Biochemist: Which surface of the target does our nanobody cover? The target is a Dabb family protein from Microbacteriaceae, possibly just one domain.

Target: MIVHNIAFKLAETDPRVRAEQTAEFARRIRDLGGKVPGLQSISVGTDVGRIADHYDLVLVSHHDSYEDLEAYQAHPLHVEVIEFGKTIVSARACVDYEVA

Starting nanobody: QVQLVESGGGLVQAGGSLRLSCAASGYTDGIPWMGWFRQAPGKEREGVAAMVVSTDKALYADSVKGRFTISRDKGKNTVYLQMDSLKPEDTATYYCAAGQSRRGSWDNIHWGQGTQVTVSS

Predicted complex (target, then binder):
């Protein structure tokens, strides 16, 4: 099993706009659940907002294999979410790890 | 430079068929996936179909399953979209897209210029 983790930092400096963008991005990510082959599960968390240099949200997804992760990433619905994310994200960090 | 060139668009009556093709050039590494997206006026671009090159796995949006078929020519960086049972709501500009690297940047999606598909009732 592959666990895919990616944290995002948004570019927006206005806290109200950034909170709106975070919520919309999180909604689009969650909407992938149950619609994309090779996506066993997905969850999204938004940062509690107490530490200024934290990233804004993180997704965690589970895939039965690395091939399933590749299919998820290539899926048209996932690409739509990437294209939205490009309009608001300034940085990201990704870790994929294997579990039994 | 990476280039994607679409062809095969046109005007067709509802219930008809079209076949789109997309040729990729300028890649220095293998292409991890190729796919098709569409955009109608006033709407966001939406995904239609994609193919994972390493496994030849085909992926479809629910709205086109059973009507559209994505395929590729293994000897060429070319992908096709066979569109059958076309409906007026399929009217859009269709864009080819391709990833540049399996391990590359999140931002490395290349887009073609688009080809118009118009389905009349």
């Amino acid at each position: 099993m592959i666990v895919h983790n990616i944290a995002f930092k948004l570019a927006e400096t206005d806290p109200r706009v950034r909170a709106e963008q975070t919520a919309e991005f999180a909604r689009r990510i969650r909407d992938l659940g149950g619609k994309v082959p090779g996506l066993q599960s997905i969850s999204v968390g938004t940062d509690v907002g107490r530490i200024a240099d934290h990233y804004d949200l993180v997704l965690v997804s589970h895939h039965d294999s690395y091939e399933d992760l590749e299919a998820y990433q290539a899926h048209p619905l996932h690409v739509e979410v990437i294209e939205f994310g490009k309009t608001i994200v300034s940085a990201r960090a990704c870790v994929d790890y294997e579990v039994a | 430079q990476v280039q994607l060139v679409e062809s095969g668009g046109g005007l067709v009556q509802a219930g008809g068929s079209l076949r789109l093709s997309c040729a990729a050039s300028g890649y220095t590494d293998g292409i991890p996936w190729m796919g098709w997206f569409r955009q109608a006026p006033g709407k966001e671009r939406e995904g239609v179909a994609a193919m994972v090159v390493s496994t030849d796995k085909a992926l479809y949006a629910d709205s086109v399953k059973g009507r559209f078929t994505i395929s590729r020519d293994k000897g060429k960086n070319t992908v096709y979209l066979q569109m059958d049972s076309l409906k007026p709501e399929d009217t859009a500009t269709y864009y080819c897209a391709a990833g540049q690297s399996r391990r590359g940047s999140w931002d490395n999606i290349h887009w073609g210029q688009g080809t118009q598909v118009t389905v009349s009732s």

Structural biologist: Mostly a helical stretch, target residues E70 to K86, plus nearby F8, V89 and R92. Every structure and binding effect here is computed from modelled interfaces, not measured. Numbering is sequential along each chain, with no antibody scheme.

Biochemist: Predict how complex formation responds to these nanobody swaps: S to K at position 54 in CDR2, with R to I at 102 and I to V at 109 in CDR3.

Structural biologist: It is predicted to be essentially unaffected, so the starting design remains the parent, our best so far. Positions 54 and 102 only graze target E70, so probably matter little. The shorter valine loses target I82, apparently at little cost.

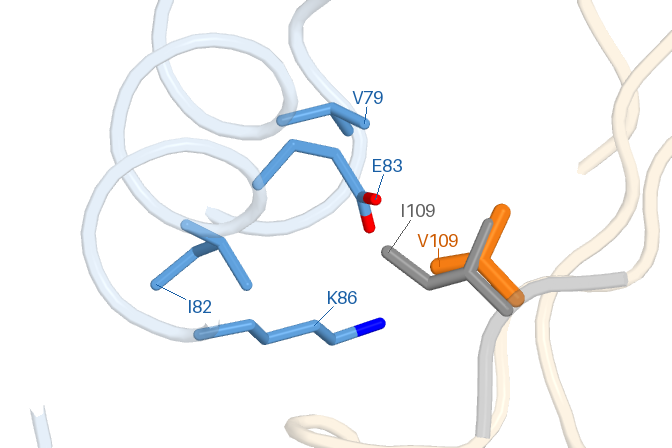
I to V at position 109 near target V79, I82, E83 and K86, with the old side chain gray, the new orange and target residues blue. Dashes in these pictures mark polar contacts in a single prediction; the text counts only contacts that most of the models share.

Biochemist: Would a variant with P to F at position 32 in CDR1 and S to R at 101 in CDR3 beat the parent?

Structural biologist: Most likely yes, by a large predicted margin, and it becomes the parent. Neither old residue holds a steady contact. Now F32 lies against target Q73 and R101 hydrogen-bonds to it. Longer side chains seem to reach unused surface, though I cannot divide the credit.

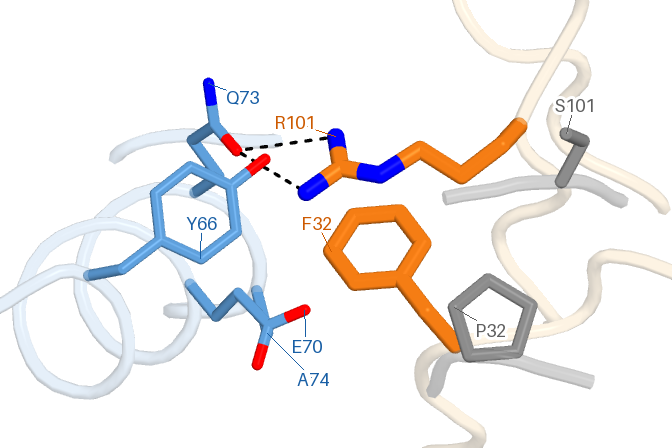
P to F at position 32 and S to R at 101, near target E70, Q73 and A74.

Biochemist: Do W to Y at position 33 in CDR1, L to A at 59 in CDR2 and R to Y at 101 improve or spoil binding?

Structural biologist: They are predicted to spoil it badly. Y33 keeps the contacts with target A74 and V79, but A59 loses target A71 and A74, and Y101 loses the Q73 hydrogen bond. Either loss could contribute.

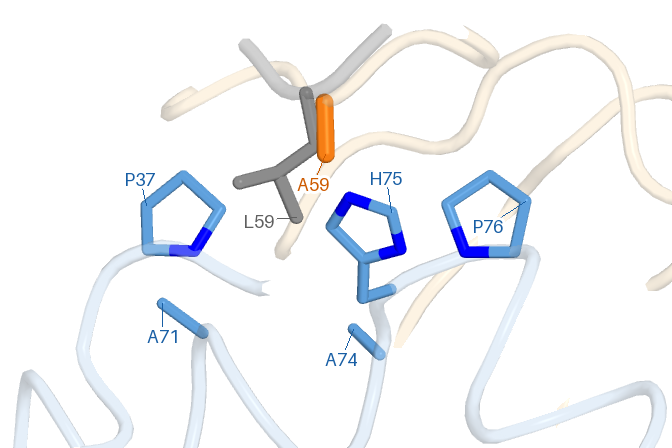
L to A at position 59, near target A71, A74 and H75.

Biochemist: What happens to complex formation with R to F at position 101, W to L at 106 and I to L at 109, all in CDR3?

Structural biologist: It is predicted to be strongly disfavoured. W106 spans a largely nonpolar target patch of F8, I82, G85, K86, V89 and R92. Leucine, probably too small to cover it, shifts toward S90 and A91. L109 adds target V79, but F101 cannot hydrogen-bond to Q73.

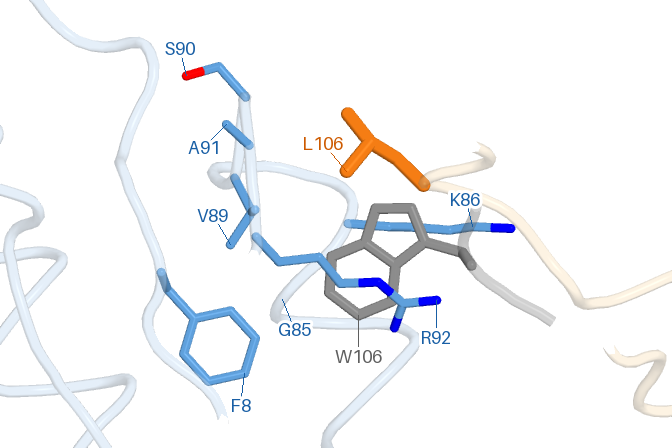
W to L at position 106, near target F8, V89 and R92.

Biochemist: Would D to L at position 107 in CDR3, with I to V at 109, outdo the parent?

Structural biologist: Probably not; it is predicted to fall short. The backbone hydrogen bond from 107 to target K86 survives, and the new side chains add target I82 and V79. Those gains don't explain the drop; perhaps losing a negative charge near K86 does.

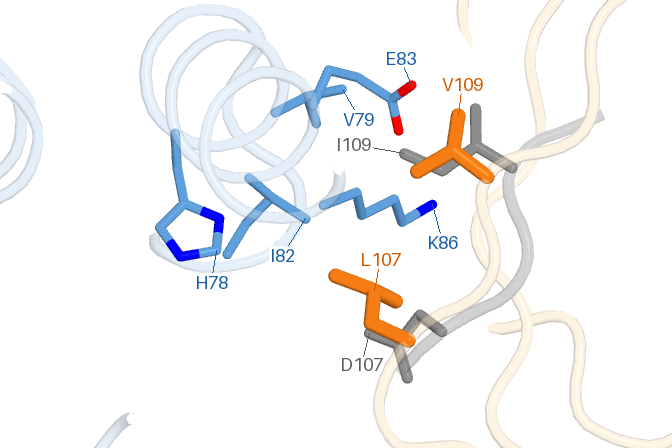
I to V at position 109 and D to L at 107, near target V79, I82 and K86.

Biochemist: Do V to N at position 52 in CDR2, R to Y at 101 and D to L at 107 help or hurt?

Structural biologist: They are expected to hurt greatly. The variant has no reliable modelled placement on the target, so I cannot explain it from contacts.

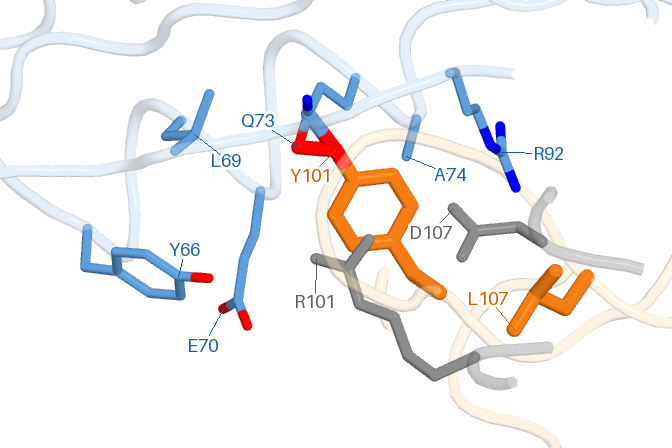
R to Y at position 101 and D to L at 107, with target E70, Q73 and R92.

Biochemist: Predict complex formation for A to H at position 50 in CDR2 and R to S at 101.

Structural biologist: It is predicted to be disfavoured. Serine gives up target Q73. Histidine adds target A74 to alanine's contact with P76, but our L59 loses A71 and A74, and our G47 loses its backbone hydrogen bond to target E80. The ring may crowd its neighbours.

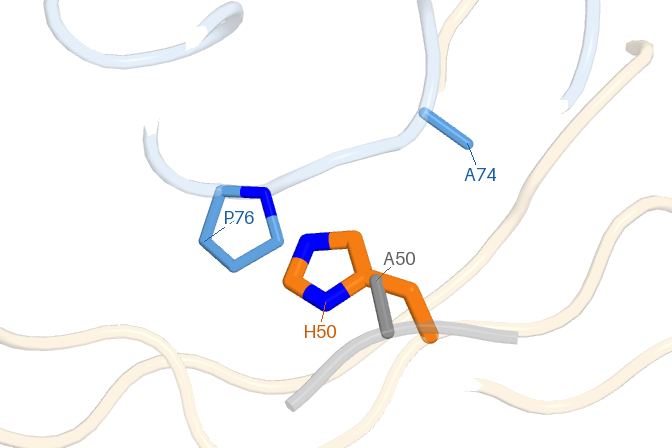
A to H at position 50, near target A74 and P76.

Biochemist: Would W to F at position 33 and V to I at 52 bind better than the parent?

Structural biologist: Probably not; predicted binding is weaker. F33 still meets target A74 and V79, while isoleucine rests on target E70, A71 and A74, which valine only brushes. The contacts don't explain this, though the smaller ring may cover less surface.

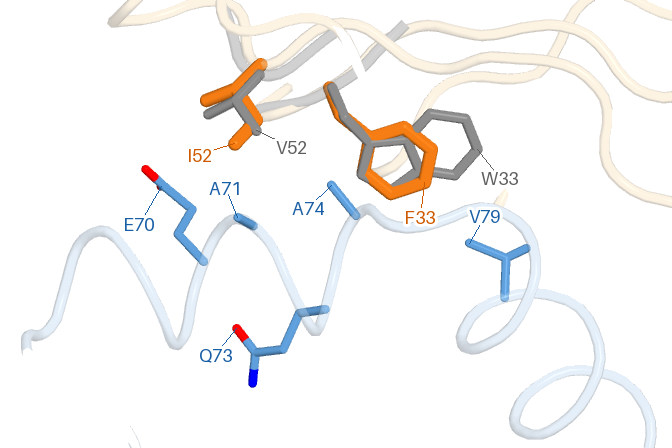
W to F at position 33 and V to I at 52, near target A71, A74 and V79.

Biochemist: How about L to K at position 59, with S to E at 105 in CDR3?

Structural biologist: They are predicted to spoil binding severely. Position 105 keeps its backbone hydrogen bond to target R92. Leucine sits against target A71, A74 and H75, whereas lysine hardly reaches A71. A charge probably suits that alanine-rich surface poorly.

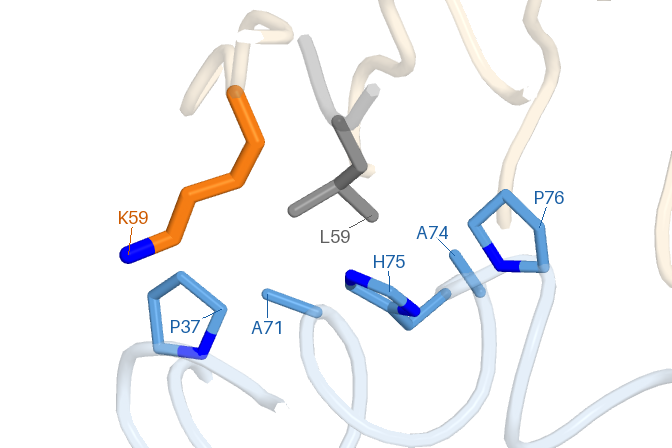
L to K at position 59, near target A71, A74 and H75.

Biochemist: How does complex formation fare with F to V at position 32 and K to N at 57 in CDR2?

Structural biologist: It is strongly disfavoured in the prediction. Valine loses the ring's contact with target Q73, and asparagine loses lysine's light touch on target A71. I suspect the ring matters more.

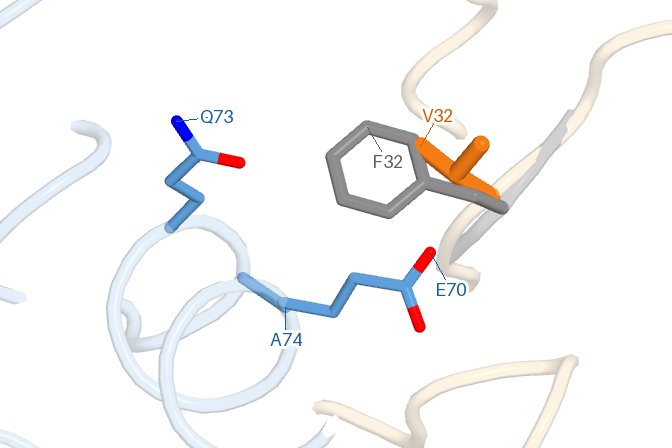
F to V at position 32, near target E70, Q73 and A74.

Biochemist: Would F to N at position 32, S to P at 54 and R to N at 101 beat the parent?

Structural biologist: Probably not; the variant is predicted to trail it. None of the new residues holds a steady contact. Asparagine can hydrogen-bond, but seems too short to reach target Q73 from either position.

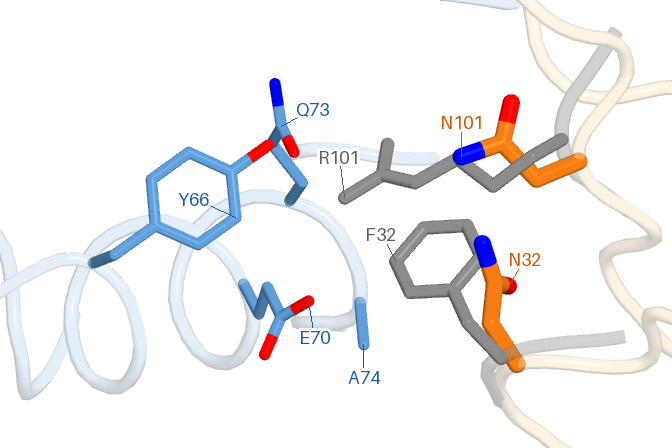
F to N at position 32 and R to N at 101, near target E70 and Q73.

Biochemist: Do F to Y at position 32, T to N at 55 in CDR2 and D to Y at 107 improve or spoil binding?

Structural biologist: They tend to spoil predicted binding. Y32 only skims target Q73, and N55 loses threonine's contact with target E67. Y107 keeps the backbone bond and adds target H78 and I82, but again extra packing there fails to yield an overall gain.

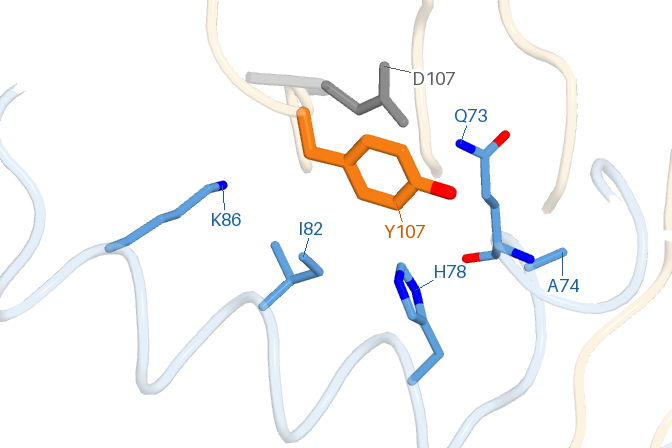
D to Y at position 107, near target H78, I82 and K86.

Biochemist: Predict complex formation for V to I at position 52 and L to Q at 59.

Structural biologist: It is predicted to be disfavoured. I52 settles against target A71 and A74. Glutamine keeps target H75 and hydrogen-bonds to the A71 backbone, but loses leucine's packing against both alanines. That looks like a poor trade.

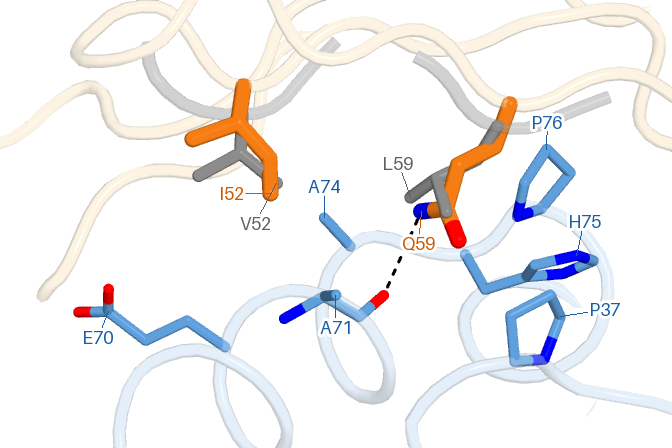
L to Q at position 59 and V to I at 52, near target A71, A74 and H75.

Biochemist: Would S to G at position 54 and S to E at 105 overtake the parent?

Structural biologist: Probably not; they are predicted to be about even, so the parent stays. Glycine loses only a glancing contact with target E70, and the bond to target R92 uses our backbone. Since E105 seems tolerated, lysine at 59 probably caused the earlier drop.

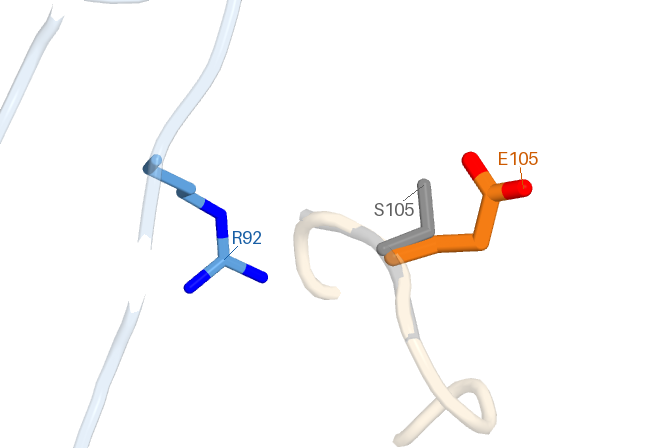
S to E at position 105, near target R92.

Biochemist: Do T to G at position 55, R to V at 101 and D to N at 107 help or hurt?

Structural biologist: They are predicted to hurt a great deal. The contact with target E67 and the hydrogen bonds to target Q73 and K86 all disappear, as does our G47's bond to target E80. I cannot single out one swap.

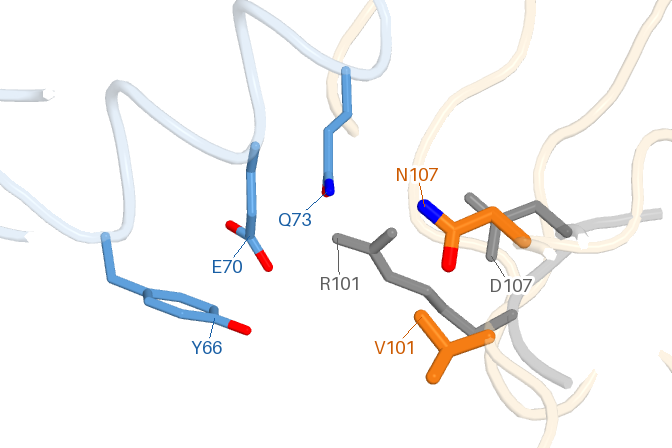
D to N at position 107 and R to V at 101, with target Y66, E70 and Q73.

Biochemist: And complex formation with V to I at position 52, plus S to D at 105 and N to D at 108 in CDR3?

Structural biologist: It is predicted to be favoured, making this the parent. I52 fits against target A71 and A74 more closely than valine. D105 keeps the backbone bond to target R92, and D108 brushes target K86, where asparagine has no steady contact. Negative charges may complement those basic residues, though no salt bridge appears. I52 also occurs in two weaker variants, so no single swap earns the credit.

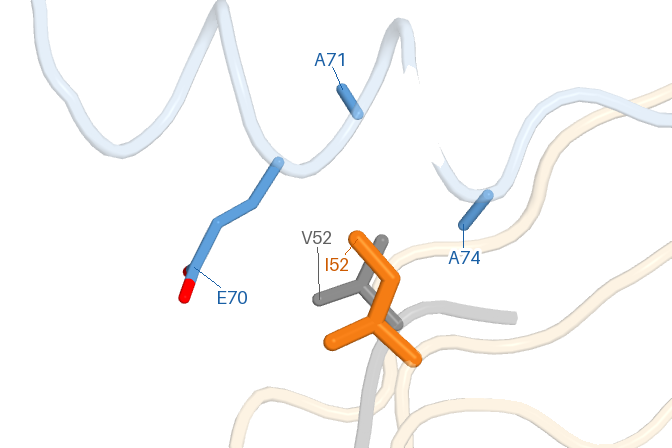
V to I at position 52, near target E70, A71 and A74.

Biochemist: Which design is best overall?

Structural biologist: That one, carrying F32, I52, R101, D105 and D108. It is predicted to bind far better than the start, with moderate confidence in its interface.

Final nanobody: QVQLVESGGGLVQAGGSLRLSCAASGYTDGIFWMGWFRQAPGKEREGVAAMIVSTDKALYADSVKGRFTISRDKGKNTVYLQMDSLKPEDTATYYCAAGQRRRGDWDDIHWGQGTQVTVSS

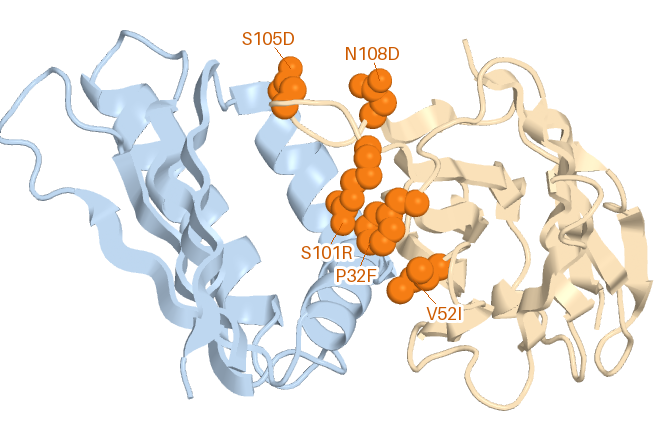
The final complex, target pale blue and nanobody pale orange, with changed side chains as orange spheres.

Biochemist: So what does this target want from a binder?

Structural biologist: The predictions favour phenylalanine at our position 32 and arginine at 101, both engaging target Q73. They favour nonpolar cover elsewhere: W33 over target A74 and V79, I52 and L59 over its A71 and A74, and W106 across its F8 and V89 patch. Aspartates at our 105, 107 and 108 appear to suit target K86 and R92, while 54 looks tolerant.

The predictions argue against smaller side chains at 32, 33 or 106, replacing R101, small or polar residues at 59, and bulk at 50 or 107. Because the swaps come in groups, each preference is an inference.